# Mutating a nanobody against a Butyrivibrio peptidase domain protein

The target is the Peptidase S24/S26A/S26B/S26C domain-containing protein from Butyrivibrio.

Target sequence, possibly a single domain: MMEQPGNRDEMIHTDAWMPIYLEGLKEGKKVKLTPFGFSMYPILVGGRDSLILNKIDRKLKRGDICLYRRDTGIYVTHSVHHVDKTGIYLLGESQTGIEGPLSMDHMLAYAEGFIRKGKLYSCSNSLYRFFHEIWMILRPVRPVLIKAYRKVMKY

Starting nanobody, numbered sequentially along the chain: DVQLVESGGGLVQPGGSLRLSCAASGFTFSIERMGWFRQAPGKEREFIGAIRLSSGTTYYAVSEKGRFTISRDNSKNTLYLQMNSLRPEDTAVYYCAAPGVDPNSQIFDADRVFWGQGTLVTVSS

Co-folded model of the target and the binder:
């Protein structure tokens, strides 16, 4: 029932509490949250599936799911497309666009795991990372694949 | 479940002061943080500030600088909001809230926040 921050693929409802969750992450606590939108659709479904977030305690790499804050103040979860010396580039899951470069001071957390249909999975799982990489490579045709997937799965 | 009950709201003149209380009870969840929020008519719920229960460290929204003070009574799990120099735009329902913490893993659950029912503060001449 929370307001949406603007773009469907950036769906984070907990803005009011975010400063407190960020302090907890700095202390080494983890945060479970359920993003809105289609950040990892159909692998992860917004509103259904959750991320287990940890403070950034290692270098970010392609395929990581990160929580970050845009200059607009909106909190967003997207996948890291690549990292280079100019900064971090992020891939919006619903579109073909790559966002970046962003500096590390925008980056707040990364997902170490996720809960999909009630089951906990590690983001380091090789099968998950393989399918996630394919999905990232297929970004230009995602609208077509999503439309076909919905017809086959009906729901 | 954790229950949060706010009290201390009422009618106050501009420039006046008011102290709100929030009593927390219940033993089925750990509470590590408590905070104050408000919602003015026709507006969205707005963060005021929060406190870490273990250390007493407080955090405030930038917009509330200097007029509001959060404190607590360690022995009672009671959170306070002292509001000074009140203005008509401070008129709102004030809520206390606490995010749930999984007792085994100590993970904050951003999808489970305990809210009080609110206490109305009206600032009007």
């Amino acid at each position: 029932m929370m307001e949406q921050p603007g773009n469907r693929d950036e769906m984070i409802h907990t803005d009011a509490w975010m400063p407190i969750y960020l302090e907890g992450l700095k202390e080494g606590k983890k945060v479970k949250l359920t993003p809105f939108g289609f950040s990892m659709y159909p692998i992860l479904v917004g509103g259904r599936d959750s991320l287990i977030l940890n403070k950034i305690d290692r270098k970010l790499k392609r395929g990581d799911i990160c929580l970050y804050r845009r200059d607009t103040g909106i909190y967003v979860t997207h996948s890291v497309h690549h990292v280079d010396k100019t900064g971090i580039y992020l891939l919006g899951e619903s579109q073909t666009g790559i966002e970046g470069p962003l500096s590390m001071d925008h980056m707040l957390a990364y997902a170490e795991g996720f809960i999909r249909k009630g089951k906990l999975y590690s983001c380091s799982n090789s099968l998950y990372r393989f399918f996630h990489e394919i999905w990232m490579i297929l970004r230009p045709v995602r609208p077509v694949l999503i439309k076909a997937y919905r017809k086959v799965m009906k729901y | 479940d954790v229950q949060l009950v706010e009290s201390g709201g009422g009618l106050v003149q501009p420039g006046g002061s008011l102290r709100l209380s929030c009593a927390a009870s219940g033993f089925t969840f750990s509470i590590e943080r408590m905070g104050w929020f408000r919602q003015a008519p026709g507006k969205e719920r707005e963060f005021i500030g929060a406190i870490r229960l273990s250390s007493g460290t407080t955090y405030y929204a930038v917009s509330e600088k200097g007029r509001f003070t959060i404190s607590r009574d360690n022995s009672k799990n009671t959170l306070y909001l002292q509001m000074n120099s009140l203005r008509p735009e401070d008129t709102a329902v004030y809520y206390c809230a606490a995010p749930g913490v999984d007792p085994n893993s100590q993970i904050f659950d951003a999808d489970r926040v305990f809210w009080g029912q609110g206490t109305l503060v009206t600032v009007s001449s």

All structures and binding outcomes here come from computational prediction, and none has been measured.

1. A50V/I107P is predicted to bind far more weakly than the starting nanobody, which remains the parent sequence. Originally, A50 in CDR2 rests on target I20, and I107 in CDR3 lies along the target strand at K30, V31 and K32. The mutant cannot be placed reliably, so its contacts are unknown. Proline may distort the backbone where CDR3 pairs with that strand, or valine may crowd the target helix.

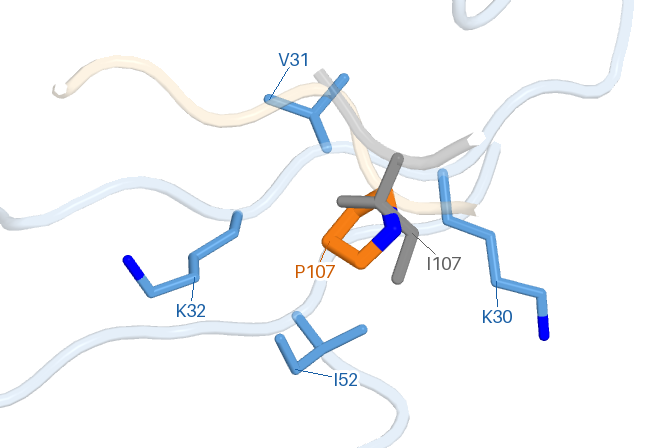
I107P beside target K30, V31, K32 and I52, with the old side chain in gray, the new one in orange and target residues in blue. These views use one predicted model apiece and draw its polar contacts as dashes; a bond that most other predictions lack is treated as absent in the text.

2. Y59L/I107R is predicted to bind more tightly and becomes the parent sequence. In CDR2, L59 keeps the contact with target I20 and trades E23 for P19. R107 still touches target K30 and reaches I52 in place of V31 and K32. Arginine's long stem may suit this strand surface because it can pack while leaving its charge in water, though either mutation could account for the gain.

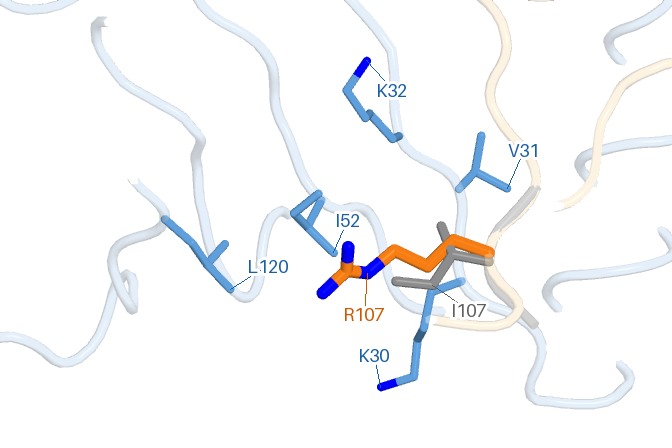
I107R with target K30, V31, K32, I52 and L120.

3. R33G/L59Y is predicted to be beneficial, and both mutations carry forward. In CDR1, R33 packs against target I20 and forms salt bridges with E23 and E27, whereas glycine only grazes I20. The restored Y59 covers target P19 and I20 and adds a hydrogen bond to E23, while binder F47 and A50 pick up target A16 and W17, respectively. Removing the bulky arginine may let the helix settle closer, but its effect cannot be separated from the tyrosine's.

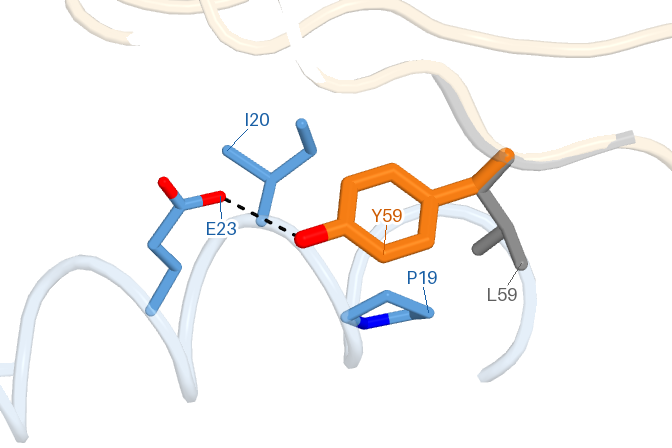
L59Y near target P19, I20 and E23, with the old binder overlaid on the new pose.

4. With E32Y/V113H, the nanobody is predicted to bind more weakly, so the parent sequence stands. E32 in CDR1 has a salt bridge to target K29, while tyrosine finds no lasting partner. H113 keeps valine's packing on target W17 and adds hydrogen bonds to W17 and Y21. These may not repay the lost charge pair or the cost of drawing a polar ring out of water.

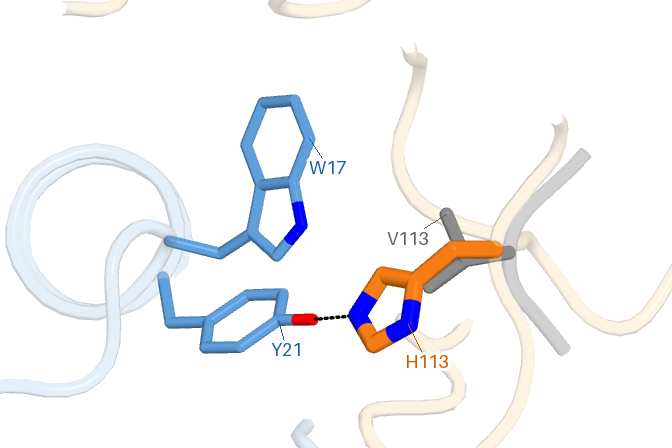
V113H beside target W17 and Y21.

5. S54P/F108L is predicted to be deleterious and is dropped. Binder F108 lies among target I20, Y21, K29 and V31, where helix meets strand. Leucine keeps the backbone hydrogen bonds to target K30 and K32 but packs against only Y21 and V31, suggesting that it underfills the space. P54 loses serine's faint contact with target E27 and could also restrict CDR2.

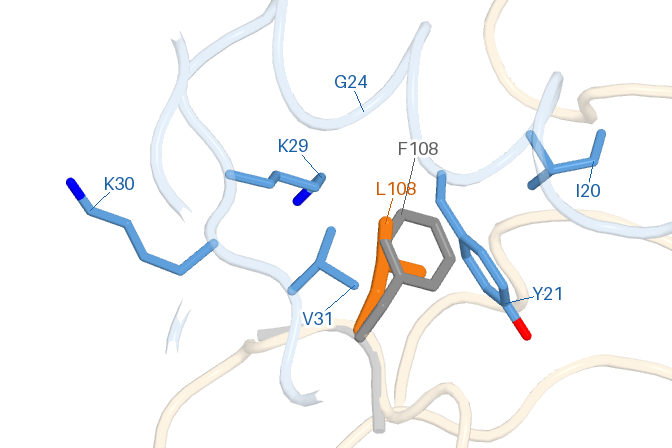
F108L among target I20, Y21, K29 and V31.

6. Q106N/F108Y is predicted to be neutral, leaving the parent sequence unchanged. Y108 retains all of phenylalanine's contacts, so a second kind of aromatic ring seems to fit. N106 forms a backbone hydrogen bond with target K30, which glutamine only brushes. Meanwhile, binder S55 and Y59 lose their hydrogen bonds to target E23, and the gains and losses may cancel.

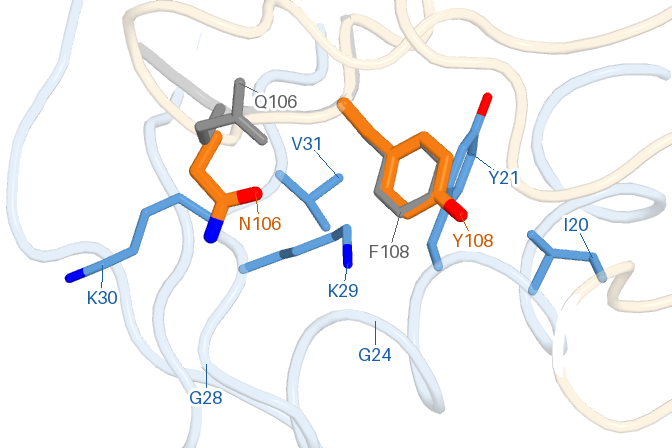
F108Y and Q106N with target I20, Y21, K29, K30 and V31.

7. V101W is predicted to bind more tightly and joins the parent sequence. Valine at this CDR3 position scarcely reaches target K29, but tryptophan packs against it. Binder Q106 now also packs on and hydrogen bonds to that lysine, as E32 and F108 stop packing there, and binder R52 gains a salt bridge to target E23. The benefit belongs to this single mutation, plausibly because a broad ring is a good resting surface for lysine's long side chain.

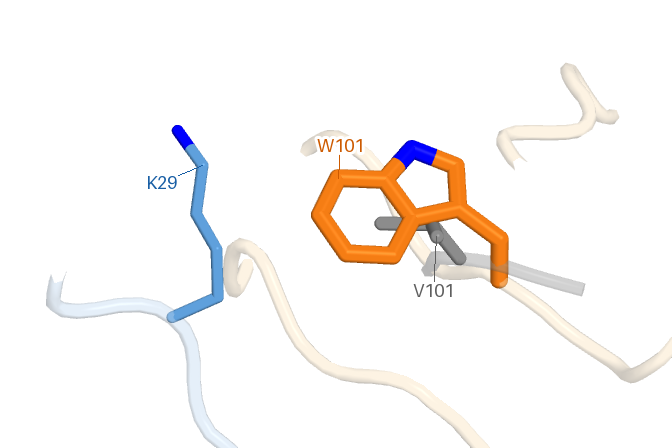
V101W next to target K29.

8. T57S/A97P leaves predicted binding about the same and is not kept. S57 in CDR2 hydrogen bonds to target E23, which threonine hardly contacts. At the base of CDR3, P97 sits against target W17 as alanine does, but binder V113 loses its contact with that tryptophan. A small polar gain may be offsetting a small loss of packing.

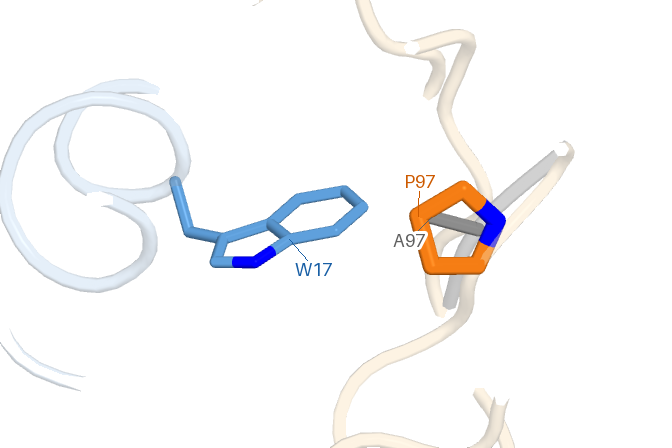
A97P beside target W17.

9. F108L on its own is predicted to bind far more weakly, and the parent sequence keeps F108. The backbone bonds to target K30 and K32 survive, as does packing on Y21 and V31, but leucine misses I20. Binder Q106 also lets go of target K29, and S55 of target E23. With no second mutation involved, this step suggests that the aromatic ring both spans the helix and strand and helps position the surrounding loops.

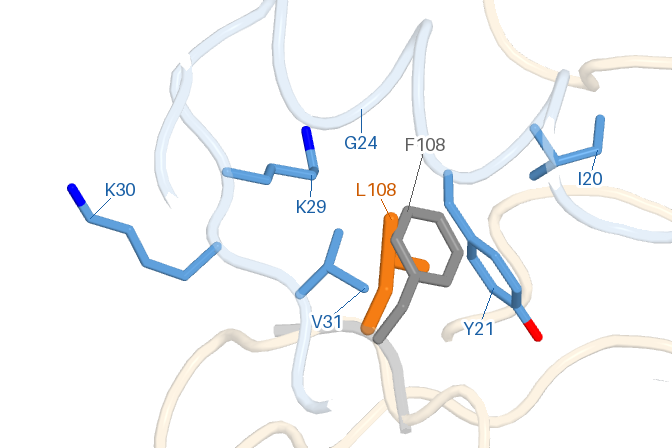
F108L with target I20, Y21, G24, K29, K30 and V31.

10. P99Y/R107Y is predicted to be strongly deleterious and is discarded. Y99 touches target W17 and Y21 just as proline does, and Y107 keeps target K30, K32 and I52 while losing V31. Binder Q106 loses its hold on target K29 and its backbone bond to K30. The direct contacts change too little to explain so large a drop, though replacing a rigid proline could alter the shape of CDR3.

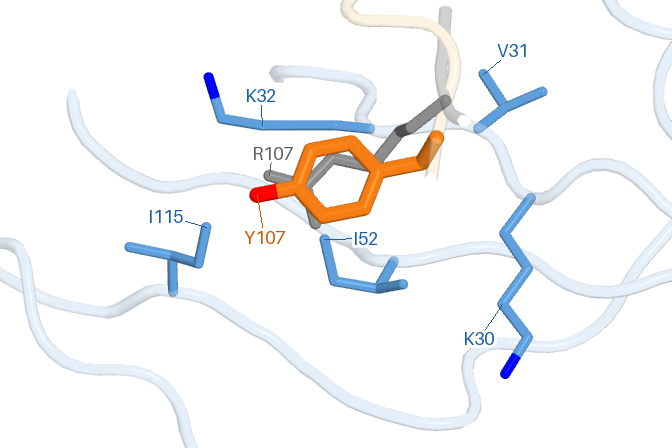
R107Y against target K30, V31, K32, I52 and I115.

11. Much weaker binding is predicted for R107P/D109S, so neither mutation is retained. P107 stays on target K30, V31 and K32 but falls short of I52. S109 touches target K32 without aspartate's salt bridge, and binder W101 and Q106 both come off target K29. As in step 1, proline at 107 may disturb the strand pairing, although it has a companion mutation both times.

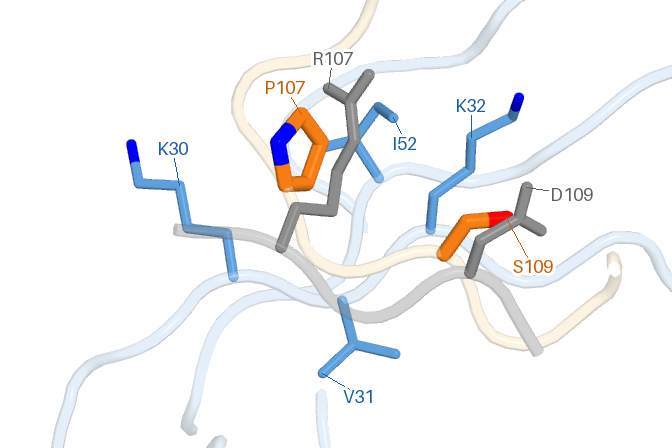
R107P and D109S along target K30, V31, K32 and I52.

12. The A98W/R107W variant is predicted to bind more weakly and is set aside. Despite its size, W98 makes no more than alanine's glancing contact with target W17. W107 keeps target K30, K32 and I52 and exchanges V31 for I115. Elsewhere, binder E32 takes over from Q106 at target K29, but also approaches the like-charged target E27. The added bulk may rearrange the loops without improving the fit.

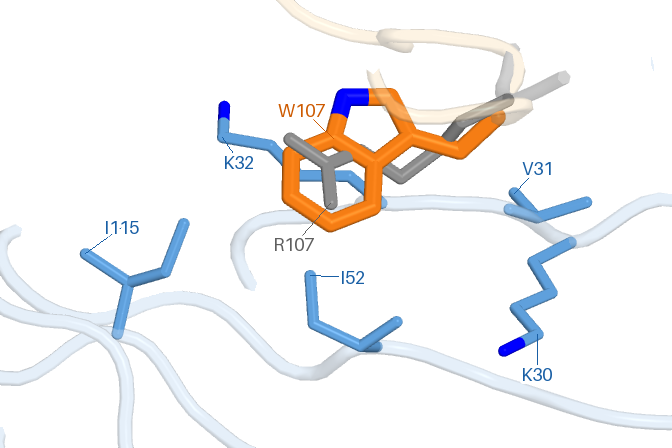
R107W with target K30, V31, K32, I52 and I115.

13. M34S/A110E is predicted to be deleterious, and the parent sequence stays. E110 preserves alanine's contacts with target Y21, L33 and the K32 backbone and adds a hydrogen bond to T14. However, neighboring binder D111 loses packing and a hydrogen bond at target T34. Binder position 34 is marginal to the interface with either side chain. A charge may be costly in the largely nonpolar space around 110, or serine may support CDR1 less well than methionine.

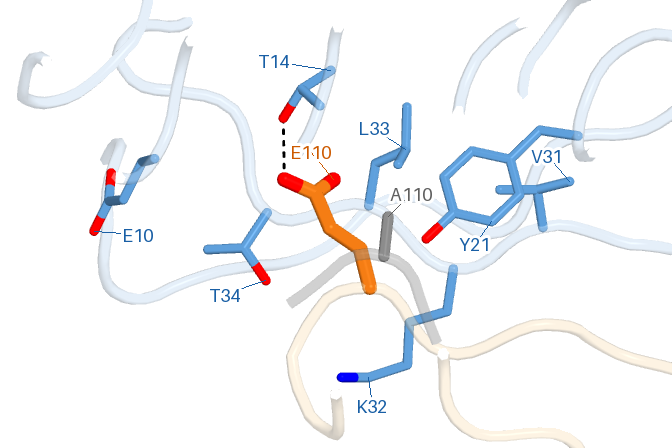
A110E near target T14, Y21, K32, L33 and T34.

14. For W101Q/Q106T, the prediction is weaker binding, and the pair is dropped. Q101 has no stable contact to replace tryptophan's packing on target K29. T106 only skims target K29 and K30, giving up glutamine's packing and hydrogen bonds. Binder E32 forms a salt bridge with the vacated lysine, but this apparently does not make up for the two CDR3 side chains.

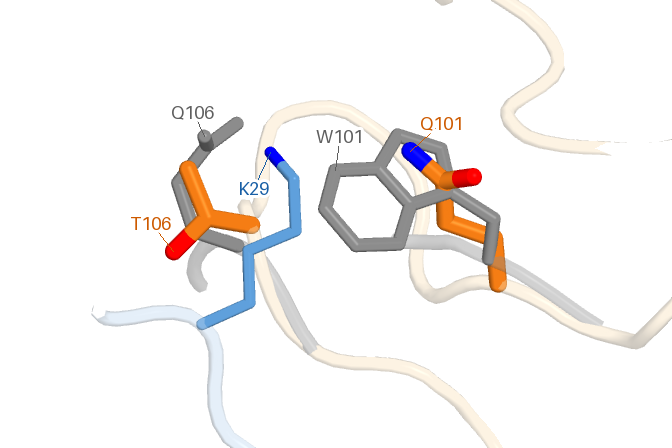
Q106T and W101Q around target K29.

15. Y59A/D109E is predicted to bind about as tightly as the parent sequence, which is retained. A59 touches only target P19, losing I20 and the hydrogen bond to E23, but binder A50 and T57 gain contacts with those two residues and may compensate. E109 preserves the salt bridge to target K32, although binder D111 loses its own. Either acidic side chain seems acceptable at 109.

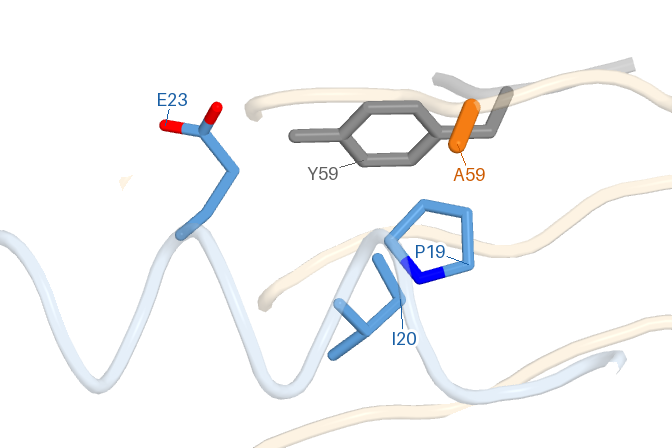
Y59A beside target P19, I20 and E23.

16. A110W is predicted to be neutral and does not carry forward. Tryptophan keeps alanine's backbone bond to target K32 and its packing on Y21 and L33, then extends to T14, M18, V31, L67 and Y75. At the same time, binder R107 stops packing on target V31 and K32, and F108 on V31. There is evidently room for a large ring, but filling it may loosen the neighbors enough to erase any benefit.

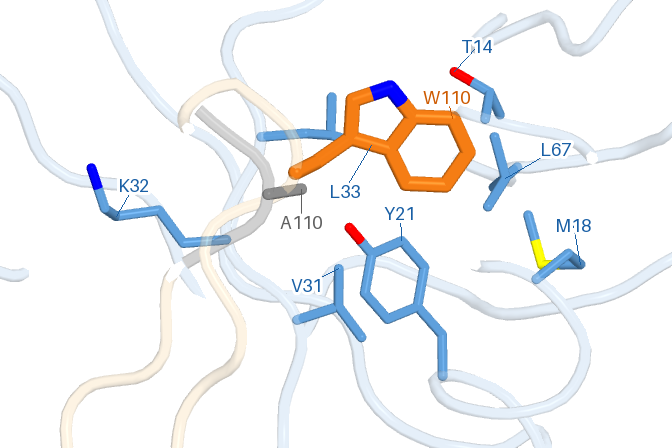
A110W among target T14, M18, Y21, V31, K32, L33 and L67.

17. D111L makes little difference to predicted binding, so aspartate stays. Binder D111 has a salt bridge to target K32, packing on L33 and T34, and hydrogen bonds to T34. Leucine retains only the T34 packing. Those polar bonds may be worth little overall, since they compete with water and binder D109 still pairs with the lysine.

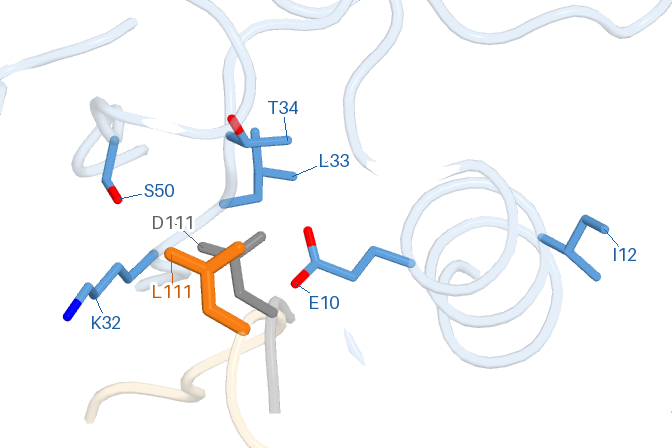
D111L with target K32, L33, T34 and S50.

18. I51P/F108Y is predicted to bind far more weakly and is rejected. P51 loses isoleucine's slight contact with target I20. Y108 keeps its backbone bonds but leaves target I20 for G24 and K29. The whole nanobody shifts, separating binder F37, F47 and A50 from target H13, A16 and W17, respectively. Since F108Y is tolerated in step 6, proline distorting the start of CDR2 is the likelier cause, though it is never tested alone.

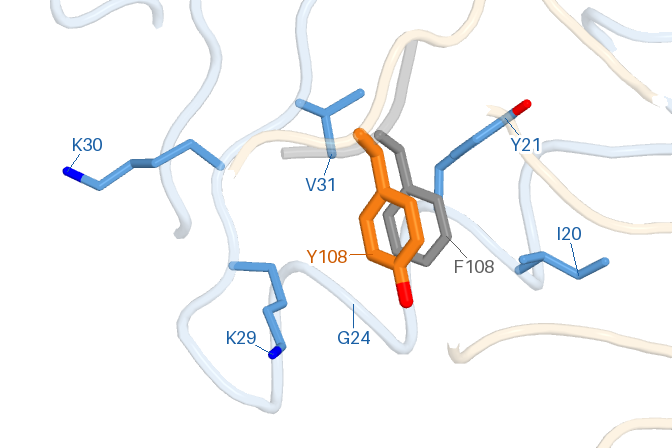
F108Y among target I20, Y21, G24, K29 and V31.

The best design overall is the parent sequence from step 7. It carries R33G/V101W/I107R and is predicted to bind far more tightly than the starting nanobody.

Final sequence: DVQLVESGGGLVQPGGSLRLSCAASGFTFSIEGMGWFRQAPGKEREFIGAIRLSSGTTYYAVSEKGRFTISRDNSKNTLYLQMNSLRPEDTAVYYCAAPGWDPNSQRFDADRVFWGQGTLVTVSS

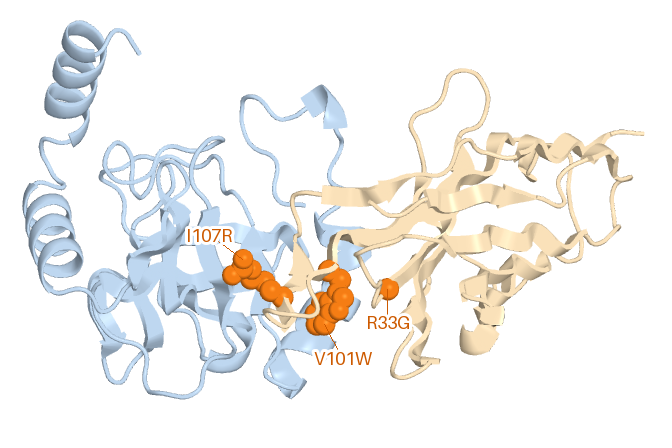
The final complex, with the target in pale blue, the binder in pale orange and side chains that differ from the start as orange spheres.

The predictions favor a binder whose CDR3 pairs with the target strand, using the backbone of positions 106, 108 and 110 to hydrogen bond with target K30 and K32. The clearest side-chain preferences are an aromatic ring at 108, spanning target I20, Y21 and V31, and tryptophan at 101, which joins Q106 around target K29. Arginine at 107 and an acidic residue at 109 also appear favored, although that evidence comes from paired mutations.

Along the target helix, the favored surface is mostly nonpolar, with binder F37, A50, A97, P99 and V113 gathered around target W17 and a glycine at 33 possibly making room. Binder R52, S55 and Y59 supply charged or polar partners for target E23, though the tyrosine appears replaceable.

The predictions argue against leucine at 108 and, less directly, against proline at 51 or 107 and tyrosine at 99. They also give no reason to pursue contacts for their own sake: enlarging 110 to tryptophan or removing the polar bonds at 111 leaves predicted binding about where it was.